# Fitting an antibody to a Fis-family regulatory protein

This site mixes exposed charges with small nonpolar patches, on helices and the loops beside them. A binder must cover the nonpolar surface without stranding polar groups, which give up water when buried and need new partners. The target was a bacterial regulatory protein of the Fis family, from Propionibacteriaceae, possibly a single domain of it. The binder was an antibody Fv. All structures and binding outcomes here came from computation, not experiment.

Target sequence: MSNTPRQQAAAEVRAAIARSGANHQDVADALGISRRGLTRKLGGERPFTVDEFVKVAAITSTDAGSLLNAAYGISGEQVA

Starting antibody: VH: QVQLQESGPGLVKPSETLSLTCSVSGASINNYFWIWIRQPAGKGLEWIGRFHLLLPTKYNPSLRSRVTMSVDTSKNQFSLKLTSVTAADTAVYYCAREDYLEGKGLQIHYWGQGTLVTVSS VL: DIQMTQSPATLSASVGDRVSITCRASQSVDSYLAWYQQKPGKAPKLLIYKASNLQSGVPSRFSGSGSGSEFTLTISSLQPDDFAIYYCQQLYQTPKTFGQGTKVEIK

Predicted starting complex, target first:
């Protein structure tokens, strides 16, 4: 678990895109960012904004709450 | 069960604005990408633009200065306006739905039946 | 914009013939290519998505192949219901441009 939250978020977005079959150019267009900008965010060099998470969820037909929970590891499993 | 139906005036005068509405049943307009495509008589199909409630609207650059898409969520409808029309804008206009489906990529499976718009004085 | 060029413009064939239609893109569109059938007075009907995948309910005599910039739609044994106009469309980037169409007609 050495991944930063940004790295984990990038991984979850990559997984959502792969599951939907969306191409990266069309995803970038839908988010209103450049293809290079999307590549940097998918690689973890730049963060996704909350709005961008909602848009990725919309593009990929993924539940936005589920995507955020997966990306940031927030859960009720803090039981000892 | 998803059904799309175009409506609007069939005749528009040159220099005026073409306005069309697509009525959607069987799916919420709040979801999916909604698009307009046109086809002049005996010619090919031209993608006009796409709309999604939560995402930026995209237009064909060749029409961008004249085209606007909008939505009426209460009526489950989306619309097209094309300004300053000429005879070159005479075409059958289709509304359709673009879907990103599980691993299958982008598809345009659901189409309206099309409506002819003639630009003539 | 990505230009899509179909050939031939018109194809005359007999029932039972194997026919092929070619679609070429001005740049690579990877596999993001669809094929449609259109009959007079009707909207286009999706046949093939993502270059080679048959849409549900479409007869198995239809097939698609190719990737990158060159694609082919093949009808293995032409049936009377197949006389129509066929279009390709790239779905790689906006605007999602179409080919000019190929009319398949009875010889």
């Amino acid at each position: 678990m050495s991944n930063t939250p940004r790295q984990q978020a990038a991984a979850e977005v990559r997984a959502a895109i792969a599951r939907s079959g969306a191409n990266h150019q069309d995803v970038a267009d839908a988010l209103g960012i450049s293809r290079r900008g999307l590549t940097r965010k998918l690689g973890g060099e730049r963060p996704f904004t909350v709005d961008e998470f909602v848009k990725v969820a919309a593009i990929t037909s993924t539940d936005a709450g589920s995507l955020l929970n997966a990306a940031y590891g927030i859960s009720g499993e803090q039981v000892a | 069960q998803v059904q799309l139906q175009e409506s609007g005036p069939g005749l528009v005068k040159p220099s005026e604005t073409l306005s069309l509405t697509c009525s959607v049943s069987g799916a919420s307009i709040n979801n999916y990408f909604w698009i307009w495509i046109r086809q002049p008589a005996g010619k090919g199909l031209e993608w006009i633009g796409r709309f999604h409630l939560l995402l930026p609207t995209k237009y064909n650059p060749s029409l961008r200065s004249r085209v606007t898409m909008s939505v009426d969520t209460s009526k489950n409808q989306f619309s097209l306006k094309l300004t300053s029309v000429t005879a070159a804008d005479t075409a059958v206009y289709y509304c359709a739905r673009e879907d990103y489906l599980e691993g299958k990529g982008l598809q345009i499976h659901y189409w309206g039946q099309g409506t002819l718009v003639t630009v003539s004085s | 914009d990505i230009q899509m060029t179909q050939s031939p413009a018109t194809l005359s064939a007999s029932v039972g013939d194997r026919v092929s239609i070619t679609c070429r893109a001005s740049q690579s569109v990877d596999s993001y290519l669809a094929w449609y059938q259109q009959k007079p007075g009707k909207a286009p009907k999706l046949l093939i998505y993502k270059a080679s995948n048959l849409q549900s309910g479409v007869p198995s005599r239809f097939s698609g192949s190719g990737s990158g910039s060159e694609f082919t739609l093949t009808i293995s044994s032409l049936q009377p219901d197949d006389f129509a106009i066929y279009y390709c469309q790239q779905l790689y980037q906006t605007p999602k441009t179409f080919g000019q169409g190929t009319k398949v007609e009875i010889k």

Numbering runs sequentially along each chain, with no antibody scheme applied. At the start, heavy-chain R50 and light-chain K96 formed salt bridges with target D26. Heavy-chain F33, L55 and Y100 gathered around target I59, while light-chain Y32, L91 and Y92 met target N23. Each round changed the baseline, the best design up to that point.

## Round 1: heavy-chain R50→K; light-chain K96→D

This pair of changes was predicted to destabilize the complex severely. Both original residues had paired with target D26, and the variant had no reliable docked structure. Lysine keeps arginine's charge with less reach, while aspartate would set a negative charge against another. Disrupting both salt bridges was a likely cause, and the starting design remained the baseline.

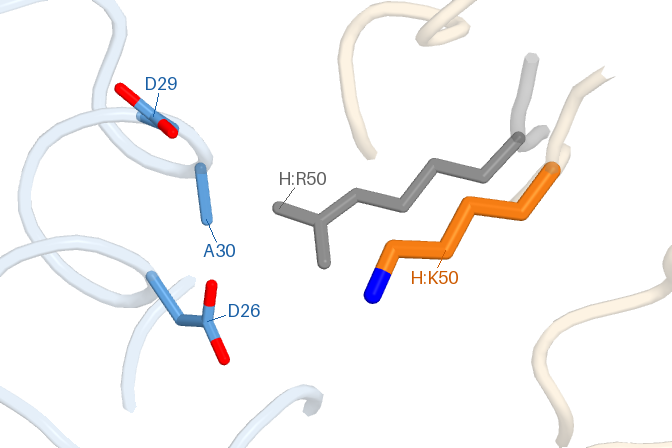
Heavy-chain R50→K is shown near target D26, D29 and A30, with the old side chain gray, the new one orange and target residues blue. Here and below, any dashes link polar atoms that lie close in one sampled model; the text counts only contacts that most of the models share.

## Round 2: heavy-chain Y100→W, G103→E, K104→R; light-chain Y32→Q

Predicted affinity was far lower with these changes. Heavy-chain Y100 had lain against target A22, D26 and I59 and hydrogen-bonded to D26, while heavy-chain G103 had bonded backbone to backbone with target R19. Heavy-chain K104 had only grazed target S20, and light-chain Y32 had covered target N23. Extra bulk in CDR-H3 may have crowded the site, but the variant's placement was too uncertain to tell. The baseline stood.

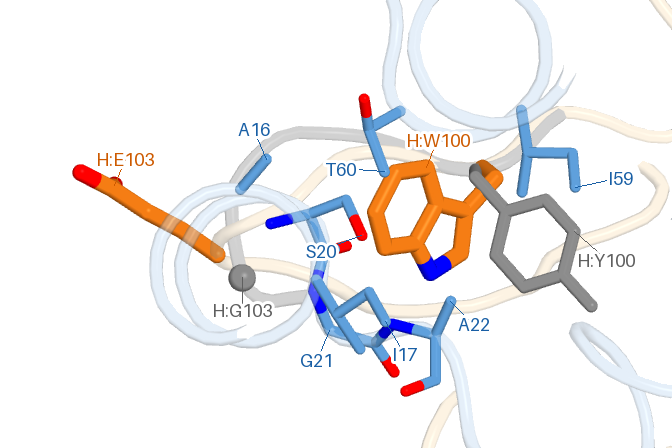
Heavy-chain Y100→W and G103→E are overlaid on the earlier design's pose, near target S20, A22 and I59.

## Round 3: heavy-chain E102→Q; light-chain L91→R

These changes were predicted to stabilize the complex greatly, and they gave the new baseline. Light-chain R91 kept leucine's backbone hydrogen bond to target N23, and heavy-chain Q102 lost glutamate's faint contact with target R19 and S20.

The larger shifts lay elsewhere. Heavy-chain Y100 gained packing on target S20 and T60 and traded its hydrogen bond to target D26 for one to the backbone of target I59. The bonds from heavy-chain R50 to target D26 and heavy-chain G103 to target R19 disappeared. Added positive charge may have suited the site's aspartates, but the contacts did not clearly explain the gain.

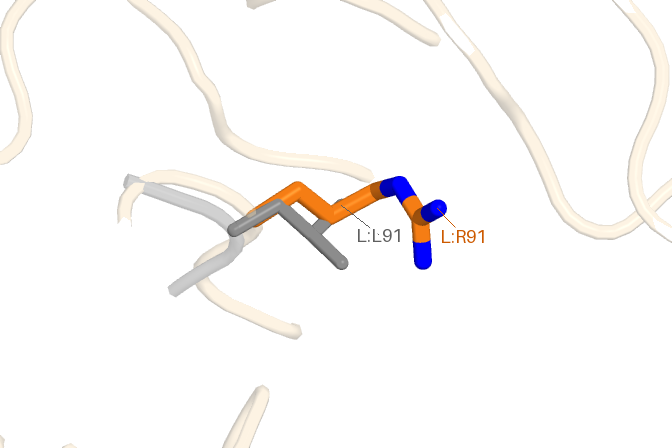
Light-chain L91→R is shown with no target residue close enough to be drawn.

## Round 4: heavy-chain F33→Y, K58→V, Y100→L; light-chain Y92→D

Predicted affinity was essentially unchanged, so the baseline stayed. Heavy-chain Y33 still touched target I59, and heavy-chain V58 still touched target D29. Heavy-chain L100 kept target S20, T60 and S61 but let go of A22 and I59. Light-chain D92 added a salt bridge to target R35, and heavy-chain R50 regained target D26, but heavy-chain L54 and L55 lost packing on target A58 and I59, respectively. Gains and losses apparently cancelled.

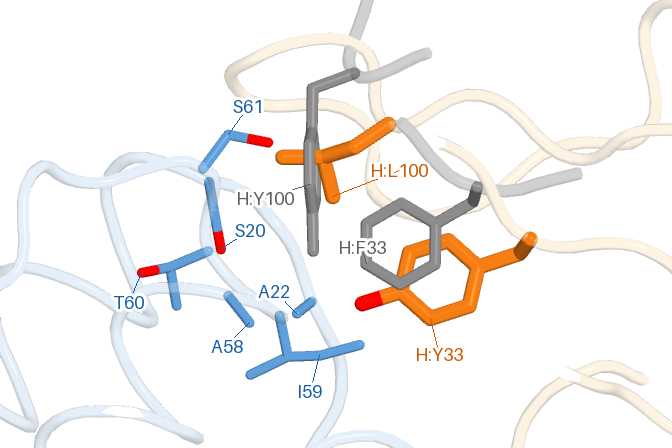
Heavy-chain Y100→L and F33→Y are shown with target S20, I59, T60 and S61.

## Round 5: heavy-chain L54→M, G103→D, G105→R; light-chain Y32→W

A steep fall in predicted affinity ruled out this set. Heavy-chain L54 had rested on target A58 and light-chain Y32 on target N23, while heavy-chain G103 and G105 had made backbone bonds with target G21 and S20. Glycine permits close approaches and tight turns, so replacing both may have distorted CDR-H3. No dependable pose emerged to confirm this.

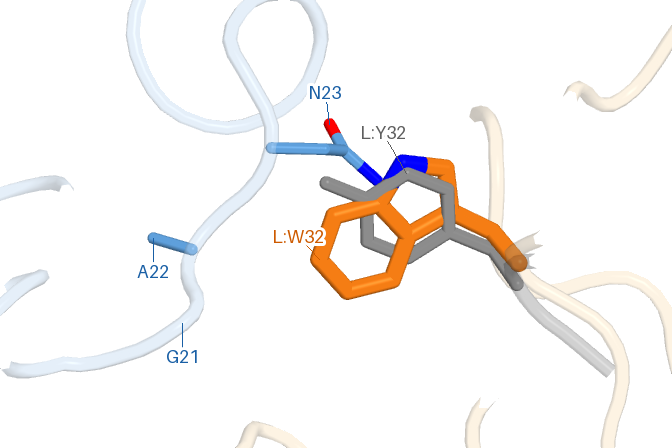
Light-chain Y32→W is shown beside target G21, A22 and N23.

## Round 6: heavy-chain F33→Y, Y100→L, L101→I; light-chain Y92→Q

This combination was predicted to stabilize the complex and became the baseline. Heavy-chain Y33 and L100 sat as in round 4, and heavy-chain I101 now brushed target S20. Light-chain Q92 gave up tyrosine's hydrogen bond to target R35 and only skimmed target N23 and Q25.

Heavy-chain R50 now bridged both target D26 and D29, and heavy-chain G103 exchanged its backbone bond to target G21 for one to R19. The double salt bridge, absent in round 4, may have outweighed the packing again lost by heavy-chain L54 and L55.

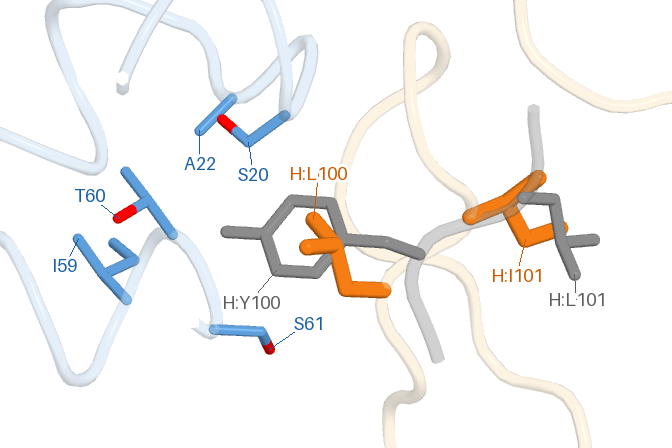
Heavy-chain Y100→L and L101→I are shown with target S20, T60 and S61.

## Round 7: heavy-chain R50→Y, L55→H, L100→V; light-chain Y32→K

The complex was predicted to be much less stable, and the changes were dropped. Heavy-chain Y50 made neither of arginine's salt bridges, and the shorter heavy-chain V100 retained only target S61. Light-chain K32 stayed on target N23 but lost the hydrogen bond to the target G21 backbone. Heavy-chain H55 gained one to the target K55 backbone, evidently too little compensation.

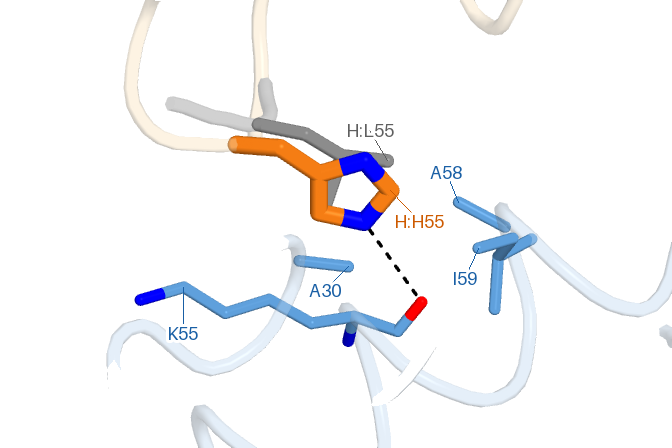
Heavy-chain L55→H is shown among target A30, K55, A58 and I59.

## Round 8: heavy-chain H52→R, L55→I, L106→M; light-chain Y32→L

Here predicted affinity was much lower, leaving the baseline in place. Heavy-chain M106 lost leucine's contact with target I59, heavy-chain I55 lost target A58, and light-chain L32 lacked tyrosine's bond to target G21. Heavy-chain R52 and Q102 and light-chain K50 gained hydrogen bonds to the target backbone at A58, T60 and G21, respectively. Such bonds partly just replace bonds to water, and may not have repaid the lost packing.

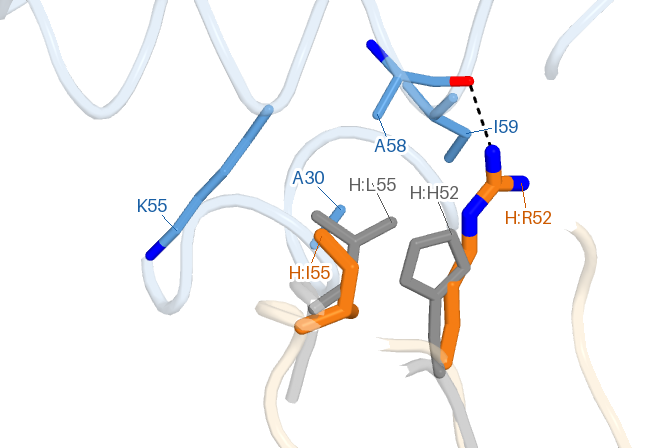
Heavy-chain L55→I and H52→R are shown near target A30, K55, A58 and I59.

## Round 9: heavy-chain K58→Q, D99→E; light-chain Y32→W, Q93→S

Predicted affinity was higher, and all these changes were carried forward. Heavy-chain Q58 replaced lysine's salt bridge to target D29 with a hydrogen bond. Light-chain W32 covered target N23 with a broader ring, though without tyrosine's bond to target G21. Heavy-chain position 99 still had no lasting contact, and light-chain position 93 remained marginal at target Q25.

Elsewhere, heavy-chain L55 regained target I59, heavy-chain L106 reached target D26, and heavy-chain Q102 bonded to the target T60 backbone. A closer overall fit was a plausible explanation. The result also suggested that light-chain W32 had not by itself caused the fall in round 5.

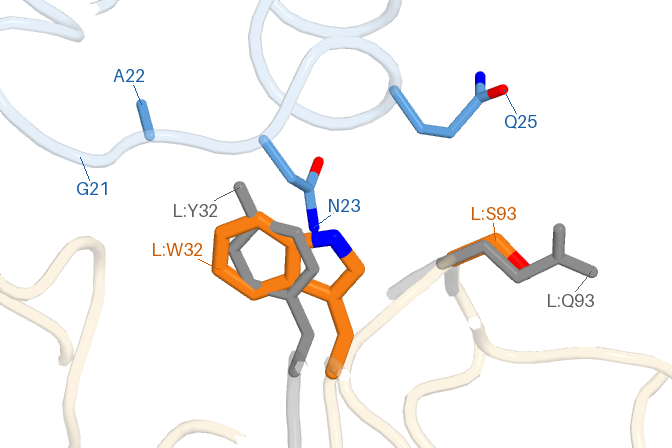
Light-chain Y32→W and Q93→S are shown with target G21, N23 and Q25.

## Round 10: heavy-chain R50→S; light-chain W32→Y

These smaller side chains were predicted to destabilize the complex and were not kept. Light-chain Y32 still lay on target N23, but heavy-chain S50 reached neither target aspartate, and heavy-chain Q58 also lost its hold on target D29. As in round 7, removing arginine probably left this acidic patch poorly matched.

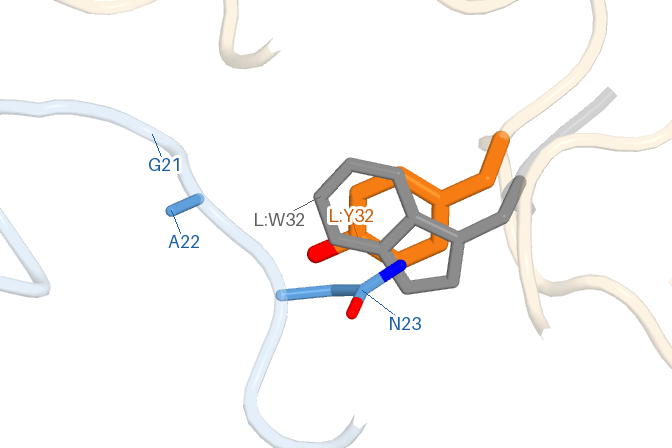
Light-chain W32→Y is shown beside target G21, A22 and N23.

## Round 11: heavy-chain G105→S, L106→M

With this pair, predicted affinity was lower, so the baseline held. Heavy-chain S105 lost glycine's backbone bond to target S20 and merely grazed target G21. Heavy-chain M106 kept target I59 but lost D26. Even modest changes seemed to loosen this stretch of CDR-H3, although their effects could not be separated.

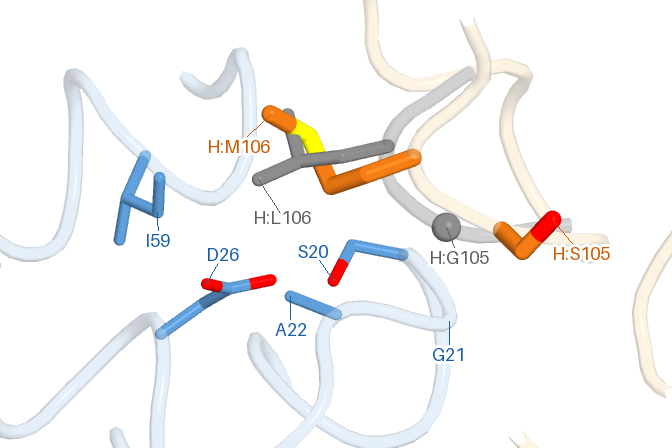
Heavy-chain L106→M and G105→S are shown with target S20, G21, D26 and I59.

## Round 12: heavy-chain Y33→N, L54→P, L55→Y; light-chain R91→Q

This set was predicted to destabilize the complex strongly and was discarded. Heavy-chain Y33 and L55 had shared target I59, with heavy-chain L54 at the fringe, and light-chain R91 had bonded through its backbone to target N23. Losing one ring, adding another and stiffening CDR-H2 with proline could all have spoiled the fit, but the binding arrangement was unresolved.

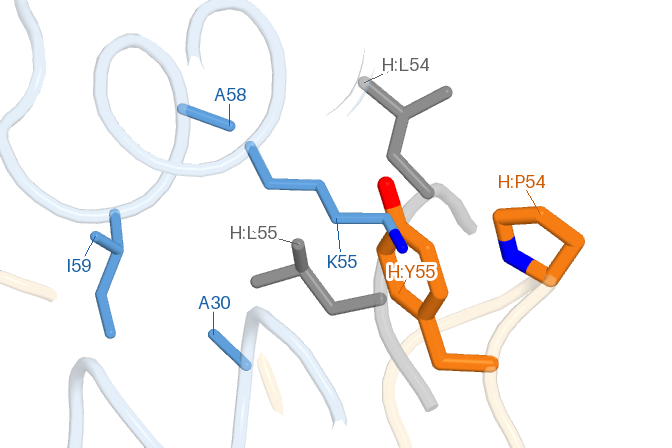
Heavy-chain L55→Y and L54→P are shown near target A30, K55, A58 and I59.

## Round 13: heavy-chain N31→G, Q58→V, L106→Y; light-chain R91→S

Predicted affinity dropped sharply, and the baseline was retained. No trustworthy pose was obtained. Heavy-chain N31 had made no stable contact, but valine could not reproduce the hydrogen bond from heavy-chain Q58 to target D29. Tyrosine may have been too large where heavy-chain L106 fitted against target D26 and I59. As in round 12, light-chain R91 was also gone, hinting at a role beyond its backbone bond.

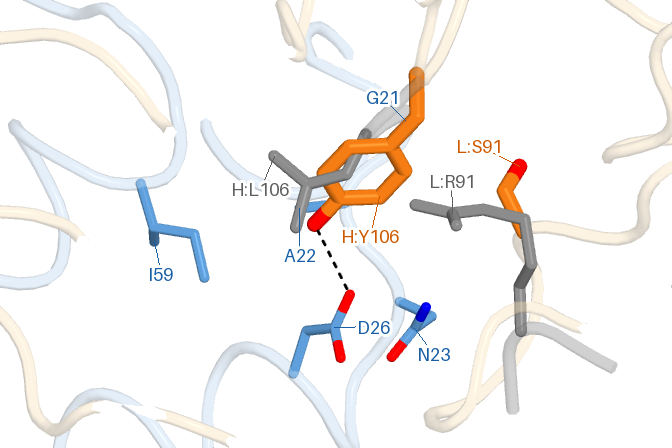
Heavy-chain L106→Y and light-chain R91→S are shown with target N23, D26 and I59.

## Round 14: heavy-chain Q58→V, Q102→Y; light-chain W32→Y, Q92→D

Together these changes gave lower predicted affinity and were set aside. Light-chain D92 formed a salt bridge with target R35, light-chain Y32 recovered target G21, and heavy-chain Y102 lay against target R19 and S20. However, heavy-chain positions 58 and 102 lost their hydrogen bonds to target D29 and T60, and heavy-chain L55 slipped off target I59. Those losses apparently mattered more.

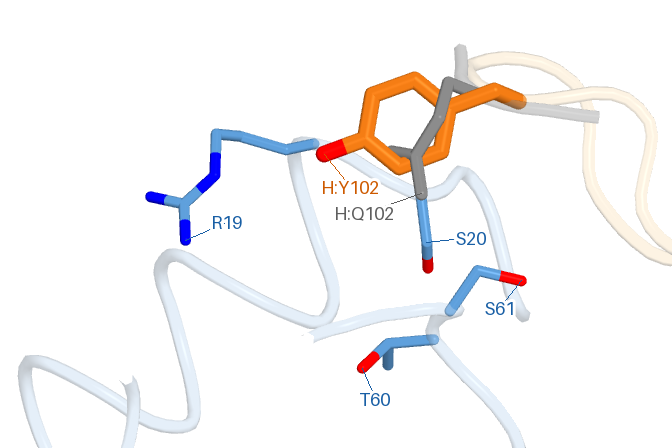
Heavy-chain Q102→Y is shown among target R19, S20, T60 and S61.

## Round 15: heavy-chain Q102→R; light-chain Q92→D

The pair was predicted to destabilize the complex, so the baseline remained. Heavy-chain R102 lost the bond to the target T60 backbone and brought positive charge close to target R19, a likely repulsion. Light-chain D92 again paired with target R35, but as in rounds 4 and 14, that salt bridge came with no net predicted gain.

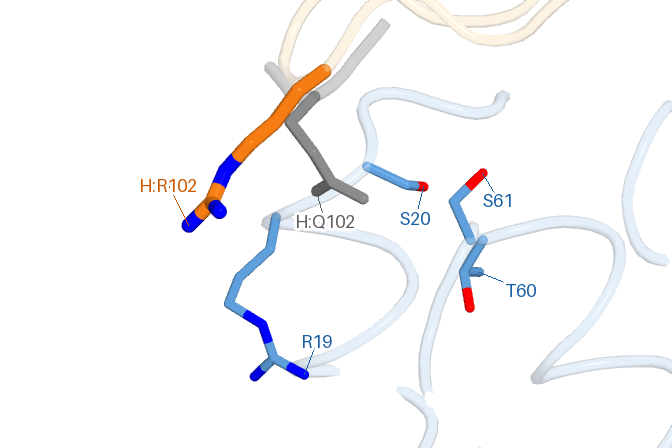
Heavy-chain Q102→R is shown near target R19, S20, T60 and S61.

## Round 16: heavy-chain L54→N, L100→M, G103→D, L106→T

Predicted affinity was lower for this variant, which was not adopted. Heavy-chain N54 stayed peripheral, and heavy-chain D103 preserved the backbone bonds to target R19 and S20, so glycine was not required for them. Heavy-chain M100 lost target T60 and S61, and heavy-chain T106 lost target I59. Heavy-chain R50 and Q102 also released target D29 and T60, respectively. Thinner CDR-H3 packing probably contributed.

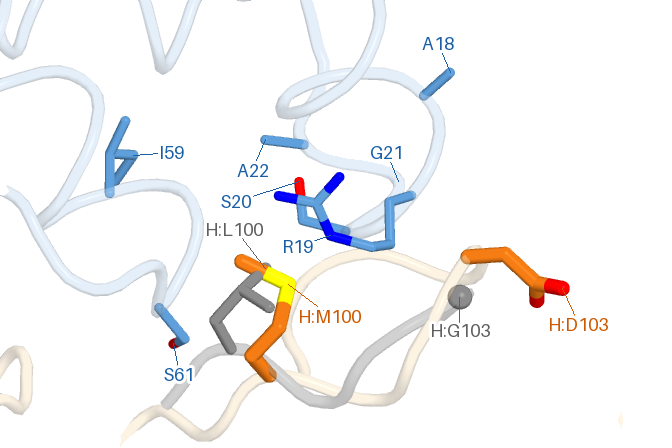
Heavy-chain L100→M and G103→D are shown with target R19, S20, I59 and S61.

## The resulting design

The best design came from round 9, with far higher predicted affinity than the start and a confidently modelled interface. It carried heavy-chain F33→Y, K58→Q, D99→E, Y100→L, L101→I and E102→Q, plus light-chain Y32→W, L91→R, Y92→Q and Q93→S.

Final antibody: VH: QVQLQESGPGLVKPSETLSLTCSVSGASINNYYWIWIRQPAGKGLEWIGRFHLLLPTQYNPSLRSRVTMSVDTSKNQFSLKLTSVTAADTAVYYCAREELIQGKGLQIHYWGQGTLVTVSS VL: DIQMTQSPATLSASVGDRVSITCRASQSVDSWLAWYQQKPGKAPKLLIYKASNLQSGVPSRFSGSGSGSEFTLTISSLQPDDFAIYYCQQRQSTPKTFGQGTKVEIK

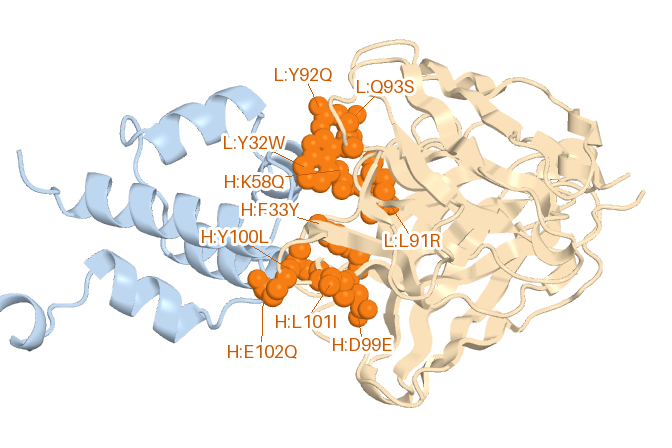
The whole final complex is shown with the target pale blue, the binder pale orange and side chains that differ from the start as orange spheres.

## What this target wants from a binder

Because changes always came in groups, these preferences are inferences. At target D26 and D29, the predictions favored long, positively charged partners, heavy-chain R50 and light-chain K96, supported by the neutral amide of heavy-chain Q58. Around target I59, they favored an aromatic ring at heavy-chain position 33 and leucines at 55 and 106.

Near target R19, S20 and T60, they favored heavy-chain L100 for packing, Q102 for hydrogen bonding, and a close-lying CDR-H3 backbone at G103 and G105. At target N23, they favored an aromatic ring at light-chain position 32, with R91 nearby.

The predictions argued against removing the positive charges facing target D26, placing arginine beside target R19, adding a side chain at heavy-chain position 105, or trading away central packing for isolated polar bonds.